Scientist: How can a small helical binder grip exposed hydrophobic side chains while accommodating the lysines beside them? That is the problem at this site on a FAS1 domain-containing protein.

The target sequence is: MKMGVTEIKDIVDTALESDSFKTLCKAVIAAGLVDALRGAGPFTVFAPTDEAFSKITPETLEAVLKDKEKLTSILTYHVVPQKLMINEFKTPKKFKTLQGQEIKVDGLMWHITKKVKVNDAKTVATDIKATNGVIHAIDSVLMPK

The starting binder is: SKAMKRLKKLLKKYGKKDPEAFYERAYNLMEAAVKAKGDDEDYLTEEEFEEVLDEFEARLAAQ

Modelled complex:
Amino acid sequence: MKMGVTEIKDIVDTALESDSFKTLCKAVIAAGLVDALRGAGPFTVFAPTDEAFSKITPETLEAVLKDKEKLTSILTYHVVPQKLMINEFKTPKKFKTLQGQEIKVDGLMWHITKKVKVNDAKTVATDIKATNGVIHAIDSVLMPK
Amino acid sequence: SKAMKRLKKLLKKYGKKDPEAFYERAYNLMEAAVKAKGDDEDYLTEEEFEEVLDEFEARLAAQ
């Protein structure tokens, strides 16, 4: 049987296929955000790696995972409802997240460090394309106020 | 970094009217410097960054 094959997948399947986003994917499922993130978008997801999550104490992470409202707030703070490839971040700019608060994204030092700063986090992989947006992997979890 | 602190001082002196345009000019000079290296390297060393800032400051002072 022939099937139409898409070489790239949506944000959720792209993250699920990666070995780097296991904790993030569990958190997204627990928050009930899978269907939202499979939507038309476009979305930019600043995706903390499993290493980024390891910087949070196990006690803090467990508390957040039990509190669906707080978990949803944290996860939606990582999502901007625009498609923003890394070349959009030449100068420091603020972007409103799905959570409602802004993040600051600053790629000014890109040509020196090959990193873009997202609040206090830094990118570790960029421009991971998905059908409904783009993923940038980051080295720490973003926390709303 | 020492070079980033220097860039912020230049912003205060020359760039407060339009900080976005100021930083974009700096970014474009850094990008041009990377391209001028013409090899496999795709970033500037700290010393090369300081050289870009010397050029940028000279251009700003000539305004």

Colleague: Every structure and effect here is computed, not measured. The site includes the target's Leu108 and Met109 in a loop, His111 and Ile112 in a helix, and Lys114 just beyond. Residues numbered up to 63 in what follows are the binder's, and higher ones are the target's.

Scientist: What happens with tyrosine 23 to isoleucine and tyrosine 27 to arginine?

Colleague: The variant underperforms badly in silico, with no reliable pose. Both tyrosines touch the target's Leu108, and Tyr27 hydrogen-bonds to His111, so losing both rings may remove too much support.

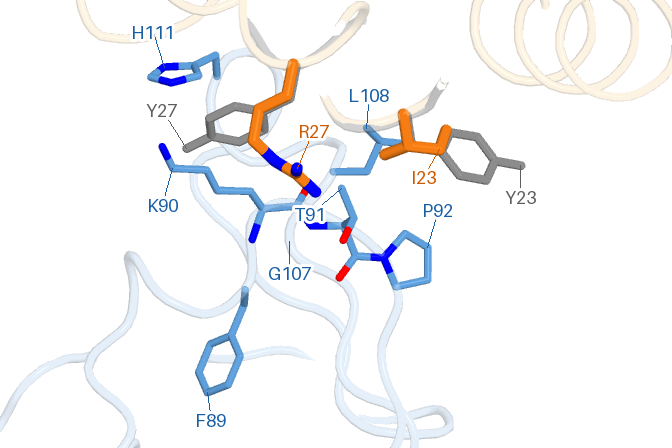
Tyrosine 23 to isoleucine and tyrosine 27 to arginine are overlaid near target Leu108 and His111, with old side chains gray, new ones orange and target residues blue. Only one of the repeated predictions is pictured each time, with dashes for its possible hydrogen bonds; the text counts only contacts that most of the models share.

Scientist: And methionine 4 to phenylalanine with tyrosine 43 to glutamine?

Colleague: This pair is predicted to improve binding and becomes the parent sequence. Phe4 keeps the Met109 contact but loses Leu108. Gln43 trades packing against Ile112 for a hydrogen bond to its backbone. Either substitution could be responsible.

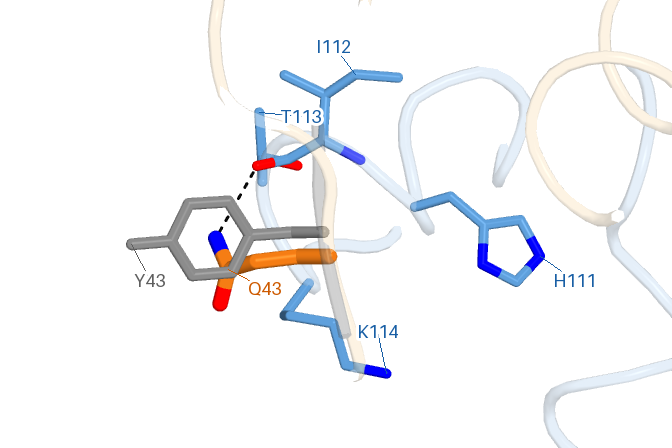
Tyrosine 43 to glutamine is shown beside target Ile112 and Lys114.

Scientist: What about phenylalanine 4 to tyrosine and glutamine 43 to arginine?

Colleague: Predicted binding is about unchanged, so the parent sequence stays. Tyr4 adds a hydrogen bond to Asp106 and touches Leu108, while Arg43 loses the bond to Ile112's backbone. The effects may cancel.

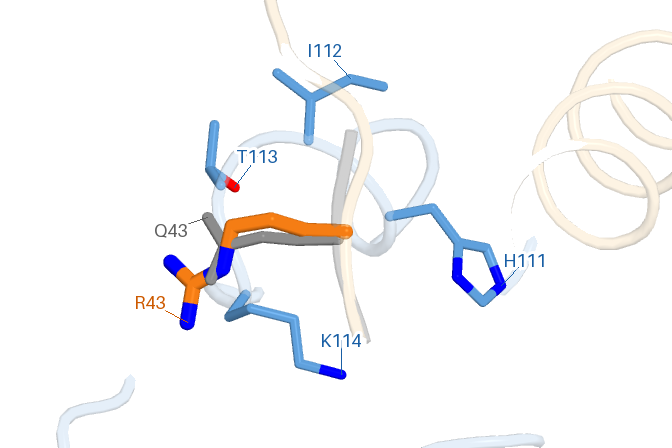
Glutamine 43 to arginine appears beside target Ile112 and Lys114.

Scientist: Glutamate 20 to arginine, glutamate 31 to threonine and leucine 44 to glutamine?

Colleague: Binding is far less likely, by the model, and the binder's placement is uncertain. Glu20 forms a salt bridge with Lys93, which arginine might repel, but Glu31 and Leu44 both contact His111, so the cause is unclear.

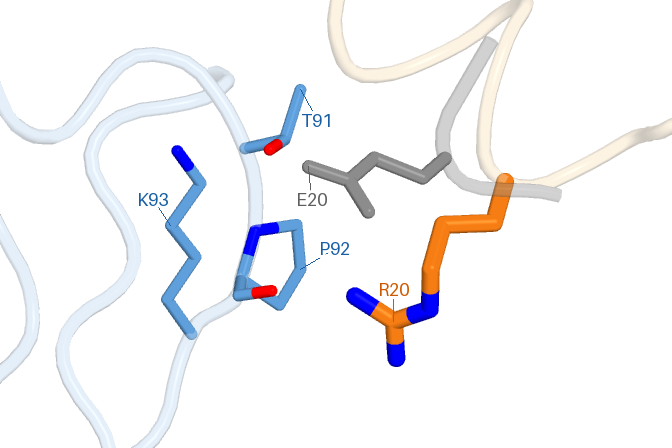
Glutamate 20 to arginine is overlaid near target Thr91 and Lys93.

Scientist: How do tyrosine 23 to asparagine, alanine 32 to lysine and glutamate 41 to aspartate fare?

Colleague: The variant outperforms the parent sequence in silico and replaces it. Asn23 still touches Thr91 and Leu108, while positions 32 and 41 make no lasting target contact. Elsewhere, Asp42 gains a salt bridge to Lys114, Met30 regains Leu108, and Glu20 loses its salt bridge. The benefit may be indirect.

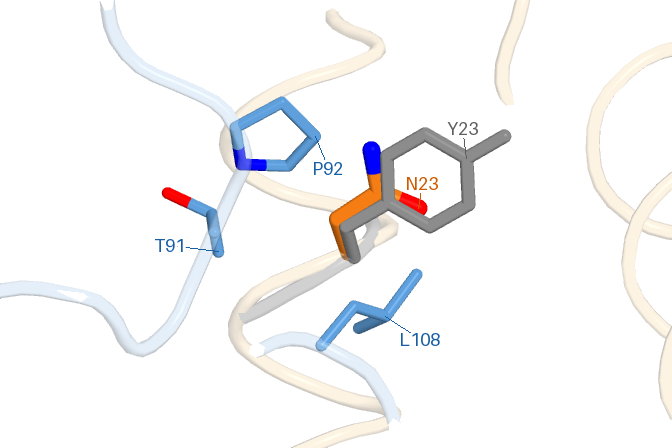
Tyrosine 23 to asparagine is shown with target Thr91 and Leu108.

Scientist: What of serine 1 to arginine, alanine 26 to leucine and methionine 30 to isoleucine?

Colleague: Together they are predicted to improve binding, and all carry forward. Leu26 reaches Leu108, which alanine does not, and position 30 exchanges Leu108 for His111 while keeping Ile112. Arg1 only grazes Ile112. Phe4 adds Ile112 and Thr113, and Leu7 meets Met109, though Tyr27 and Glu31 lose His111. Better coverage of the hydrophobic patch is a plausible reason.

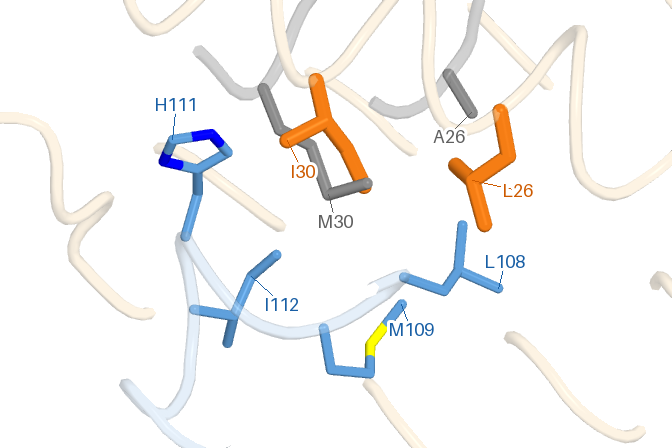
Alanine 26 to leucine and methionine 30 to isoleucine appear with target Leu108, His111 and Ile112.

Scientist: Phenylalanine 4 to methionine, valine 34 to isoleucine and leucine 44 to serine?

Colleague: These are predicted to impair binding severely, leaving no trustworthy pose. Phe4 spans Met109, Ile112 and Thr113, and flexible methionine may cover them less well. Val34 and Leu44 both meet His111, so they could matter too.

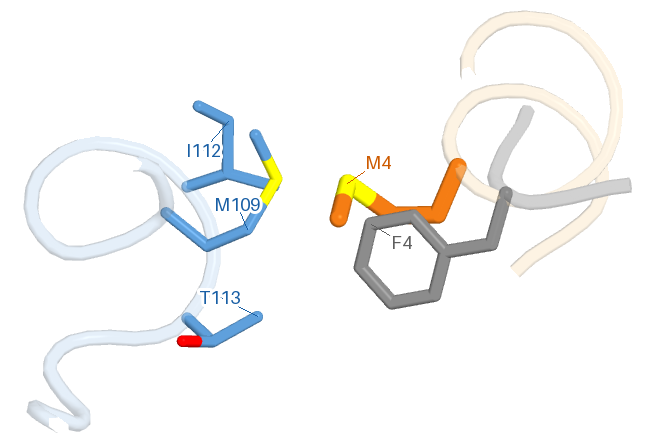
Phenylalanine 4 to methionine is overlaid near target Met109, Ile112 and Thr113.

Scientist: And valine 34 to threonine with phenylalanine 49 to tryptophan?

Colleague: The variant is much less likely to bind, by the model, which cannot place it reliably. Tryptophan may be too bulky where Phe49 meets Met109 and Ile112, and threonine brings polarity to Val34's contact with His111.

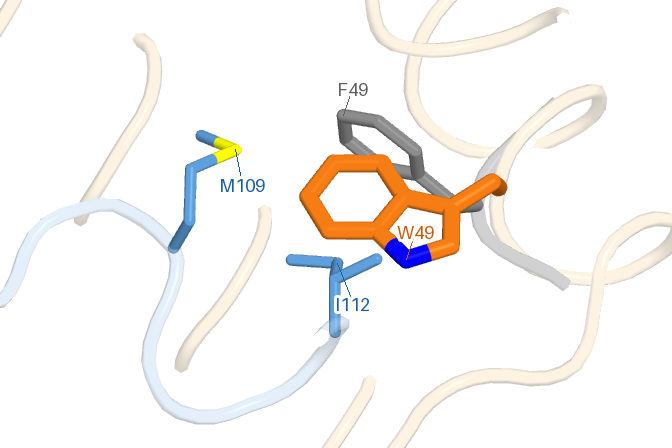
Phenylalanine 49 to tryptophan is overlaid near target Met109 and Ile112.

Scientist: What about isoleucine 30 to valine, glutamine 43 to glutamate and phenylalanine 49 to isoleucine?

Colleague: That combination greatly underperforms in silico, with no settled pose. Two hydrophobic side chains touching Ile112 shrink, and glutamate cannot donate glutamine's hydrogen bond. Any of these may contribute.

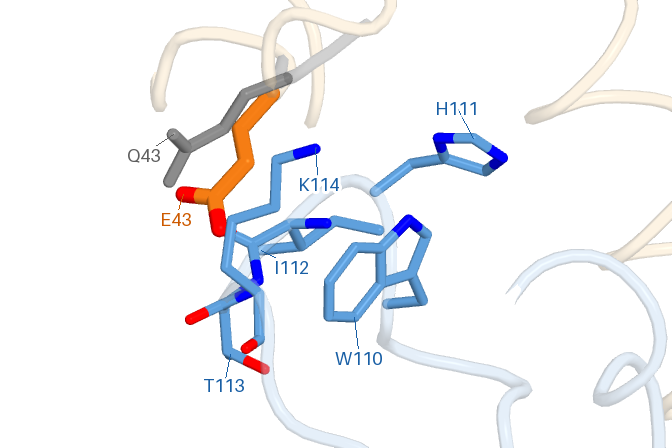
Glutamine 43 to glutamate is overlaid near target Ile112 and Lys114.

Scientist: Tyrosine 27 to phenylalanine, glutamine 43 to isoleucine and leucine 44 to valine?

Colleague: Predicted binding is sharply impaired, and the pose is doubtful. Phenylalanine retains the ring that meets Lys90, Thr91 and Leu108. However, isoleucine lacks Gln43's amide, and adjacent beta-branched residues might distort the loop where Leu44 bonds to His111.

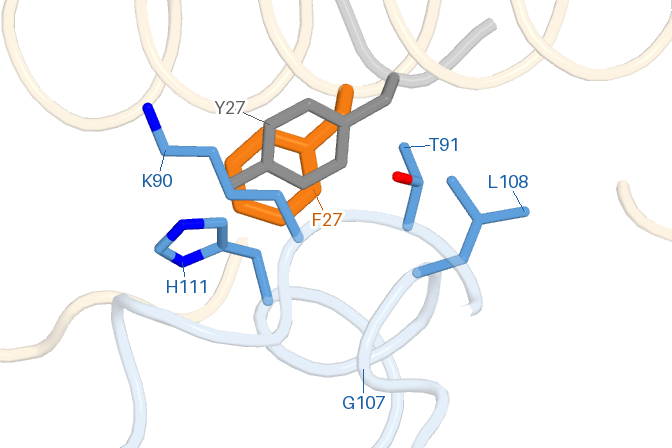
Tyrosine 27 to phenylalanine appears with target Lys90, Thr91 and Leu108.

Scientist: How about phenylalanine 4 to methionine, aspartate 42 to arginine and leucine 44 to lysine?

Colleague: By the model, binding becomes far less likely, with no dependable arrangement. Asp42 pairs with Lys114, so two new positive charges in this loop may repel the target. Phe4's ring is also gone.

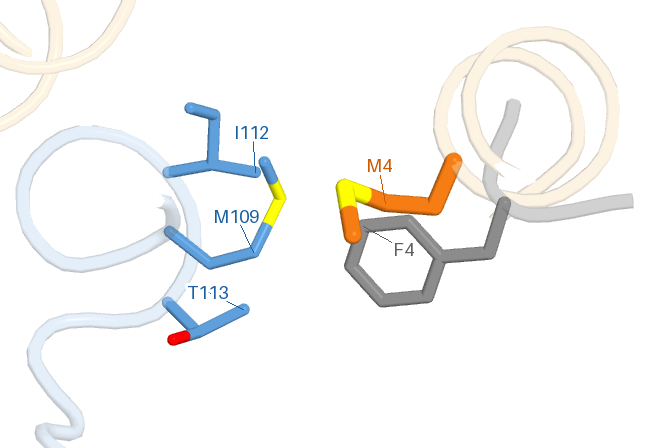
Phenylalanine 4 to methionine is superimposed beside target Met109 and Ile112.

Scientist: Asparagine 23 to valine with glutamine 43 to histidine?

Colleague: This variant underperforms by a wide margin in silico and has no clear pose. Histidine may miss Gln43's bond to Ile112, while valine may fit poorly in the helix beside Thr91 and Leu108.

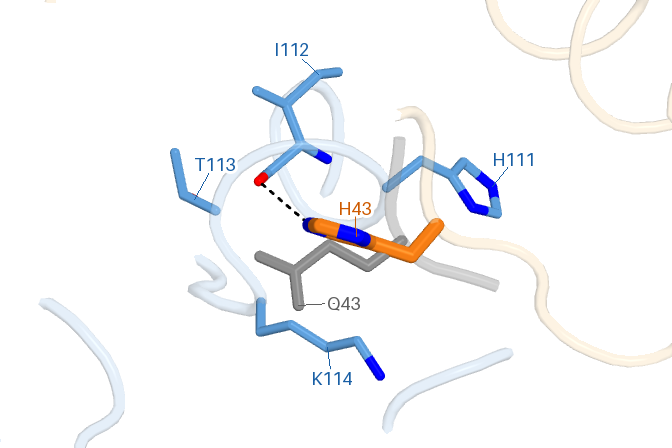
Glutamine 43 to histidine is shown with target Ile112 and Lys114.

Scientist: What follows from arginine 1 to tyrosine and aspartate 42 to asparagine?

Colleague: They are predicted to impair binding. Tyr1 gains a hydrogen bond to Ile112's backbone, and Asp41 gains a backbone hydrogen bond with Lys114. Asn42 keeps its backbone bond to His111 but loses the packing there and the Lys114 salt bridge, which suggests that the charge matters.

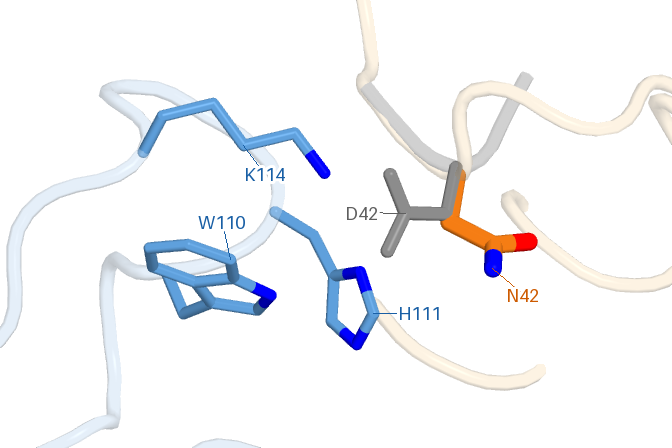
Aspartate 42 to asparagine appears beside target His111 and Lys114.

Scientist: Glutamate 24 to aspartate, valine 34 to serine and phenylalanine 49 to aspartate?

Colleague: The variant underperforms heavily in silico, without a credible pose. Glu24 merely brushes Thr91, so likelier causes are a charge facing hydrophobic Met109 and Ile112, or lost Val34 packing against His111.

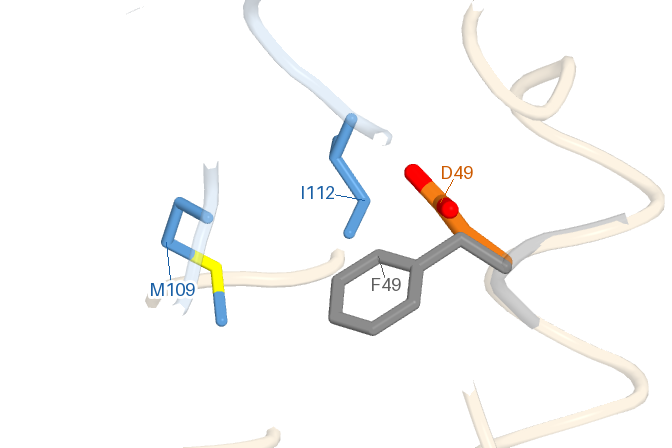
Phenylalanine 49 to aspartate is overlaid near target Met109 and Ile112.

Scientist: And arginine 1 to glutamate, glutamate 31 to arginine and phenylalanine 49 to tyrosine?

Colleague: A large impairment of binding is predicted, and placement is unreliable. Arg1 and Glu31 have little or no target contact. Tyrosine's hydroxyl may be poorly tolerated against Met109 and Ile112, though the charge reversals could also contribute.

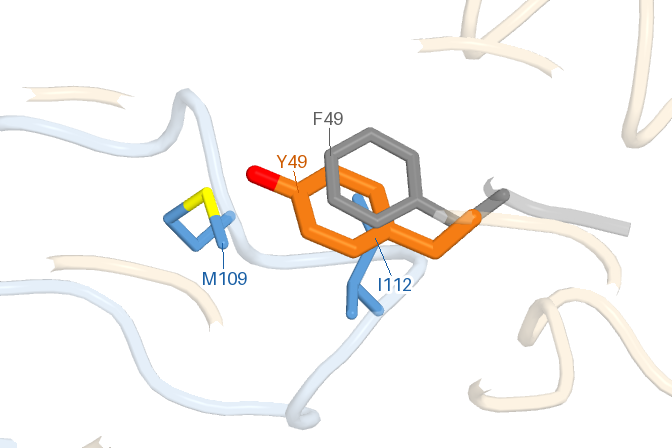
Phenylalanine 49 to tyrosine is shown with target Met109 and Ile112.

Scientist: What about arginine 1 to tyrosine, valine 34 to glutamine and aspartate 42 to threonine?

Colleague: The model makes this variant much less likely to bind and finds no firm pose. Threonine cannot form the Lys114 salt bridge, and glutamine may fit His111 less well than compact Val34.

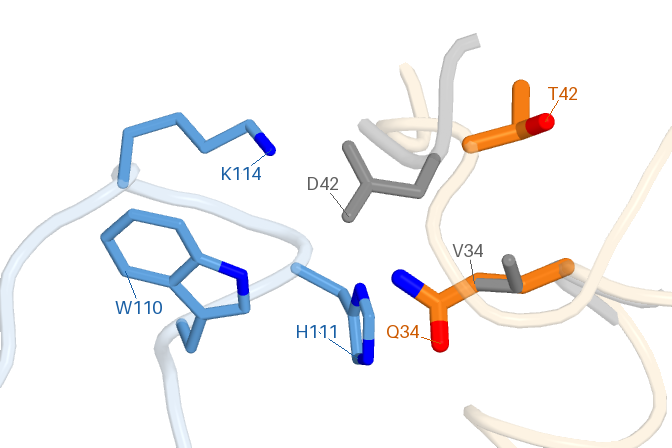
Aspartate 42 to threonine and valine 34 to glutamine are overlaid near target His111 and Lys114.

Scientist: Which design is best overall?

Colleague: The parent sequence carrying Arg1, Phe4, Asn23, Leu26, Ile30, Lys32, Asp41 and Gln43 far outperforms the start in silico, with a confidently predicted interface.

Its sequence is: RKAFKRLKKLLKKYGKKDPEAFNERLYNLIEKAVKAKGDDDDQLTEEEFEEVLDEFEARLAAQ

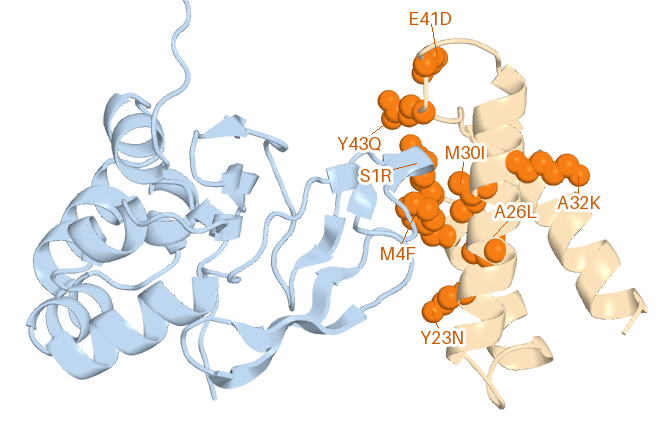
The final complex shows the target in pale blue and the binder in pale orange, with substituted side chains as orange spheres.

Scientist: So what does this target want from a binder?

Colleague: The predictions favor hydrophobic cover for the target's Leu108, Met109 and Ile112, supplied by aromatic Phe4, Tyr27 and Phe49 and aliphatic Leu7, Leu26 and Ile30, with compact Val34 against His111. They also favor a binder loop in which acidic Asp42 pairs with Lys114, Gln43's amide bonds to Ile112's backbone, and Leu44 bonds backbone to backbone with His111.

Because the substitutions come in groups, individual rules remain inferences. With that caution, the predictions argue against removing the charge at 42, resizing Phe49 or making it polar, and replacing Val34 or Leu44, although Leu44's backbone contact does not explain why its side chain would matter.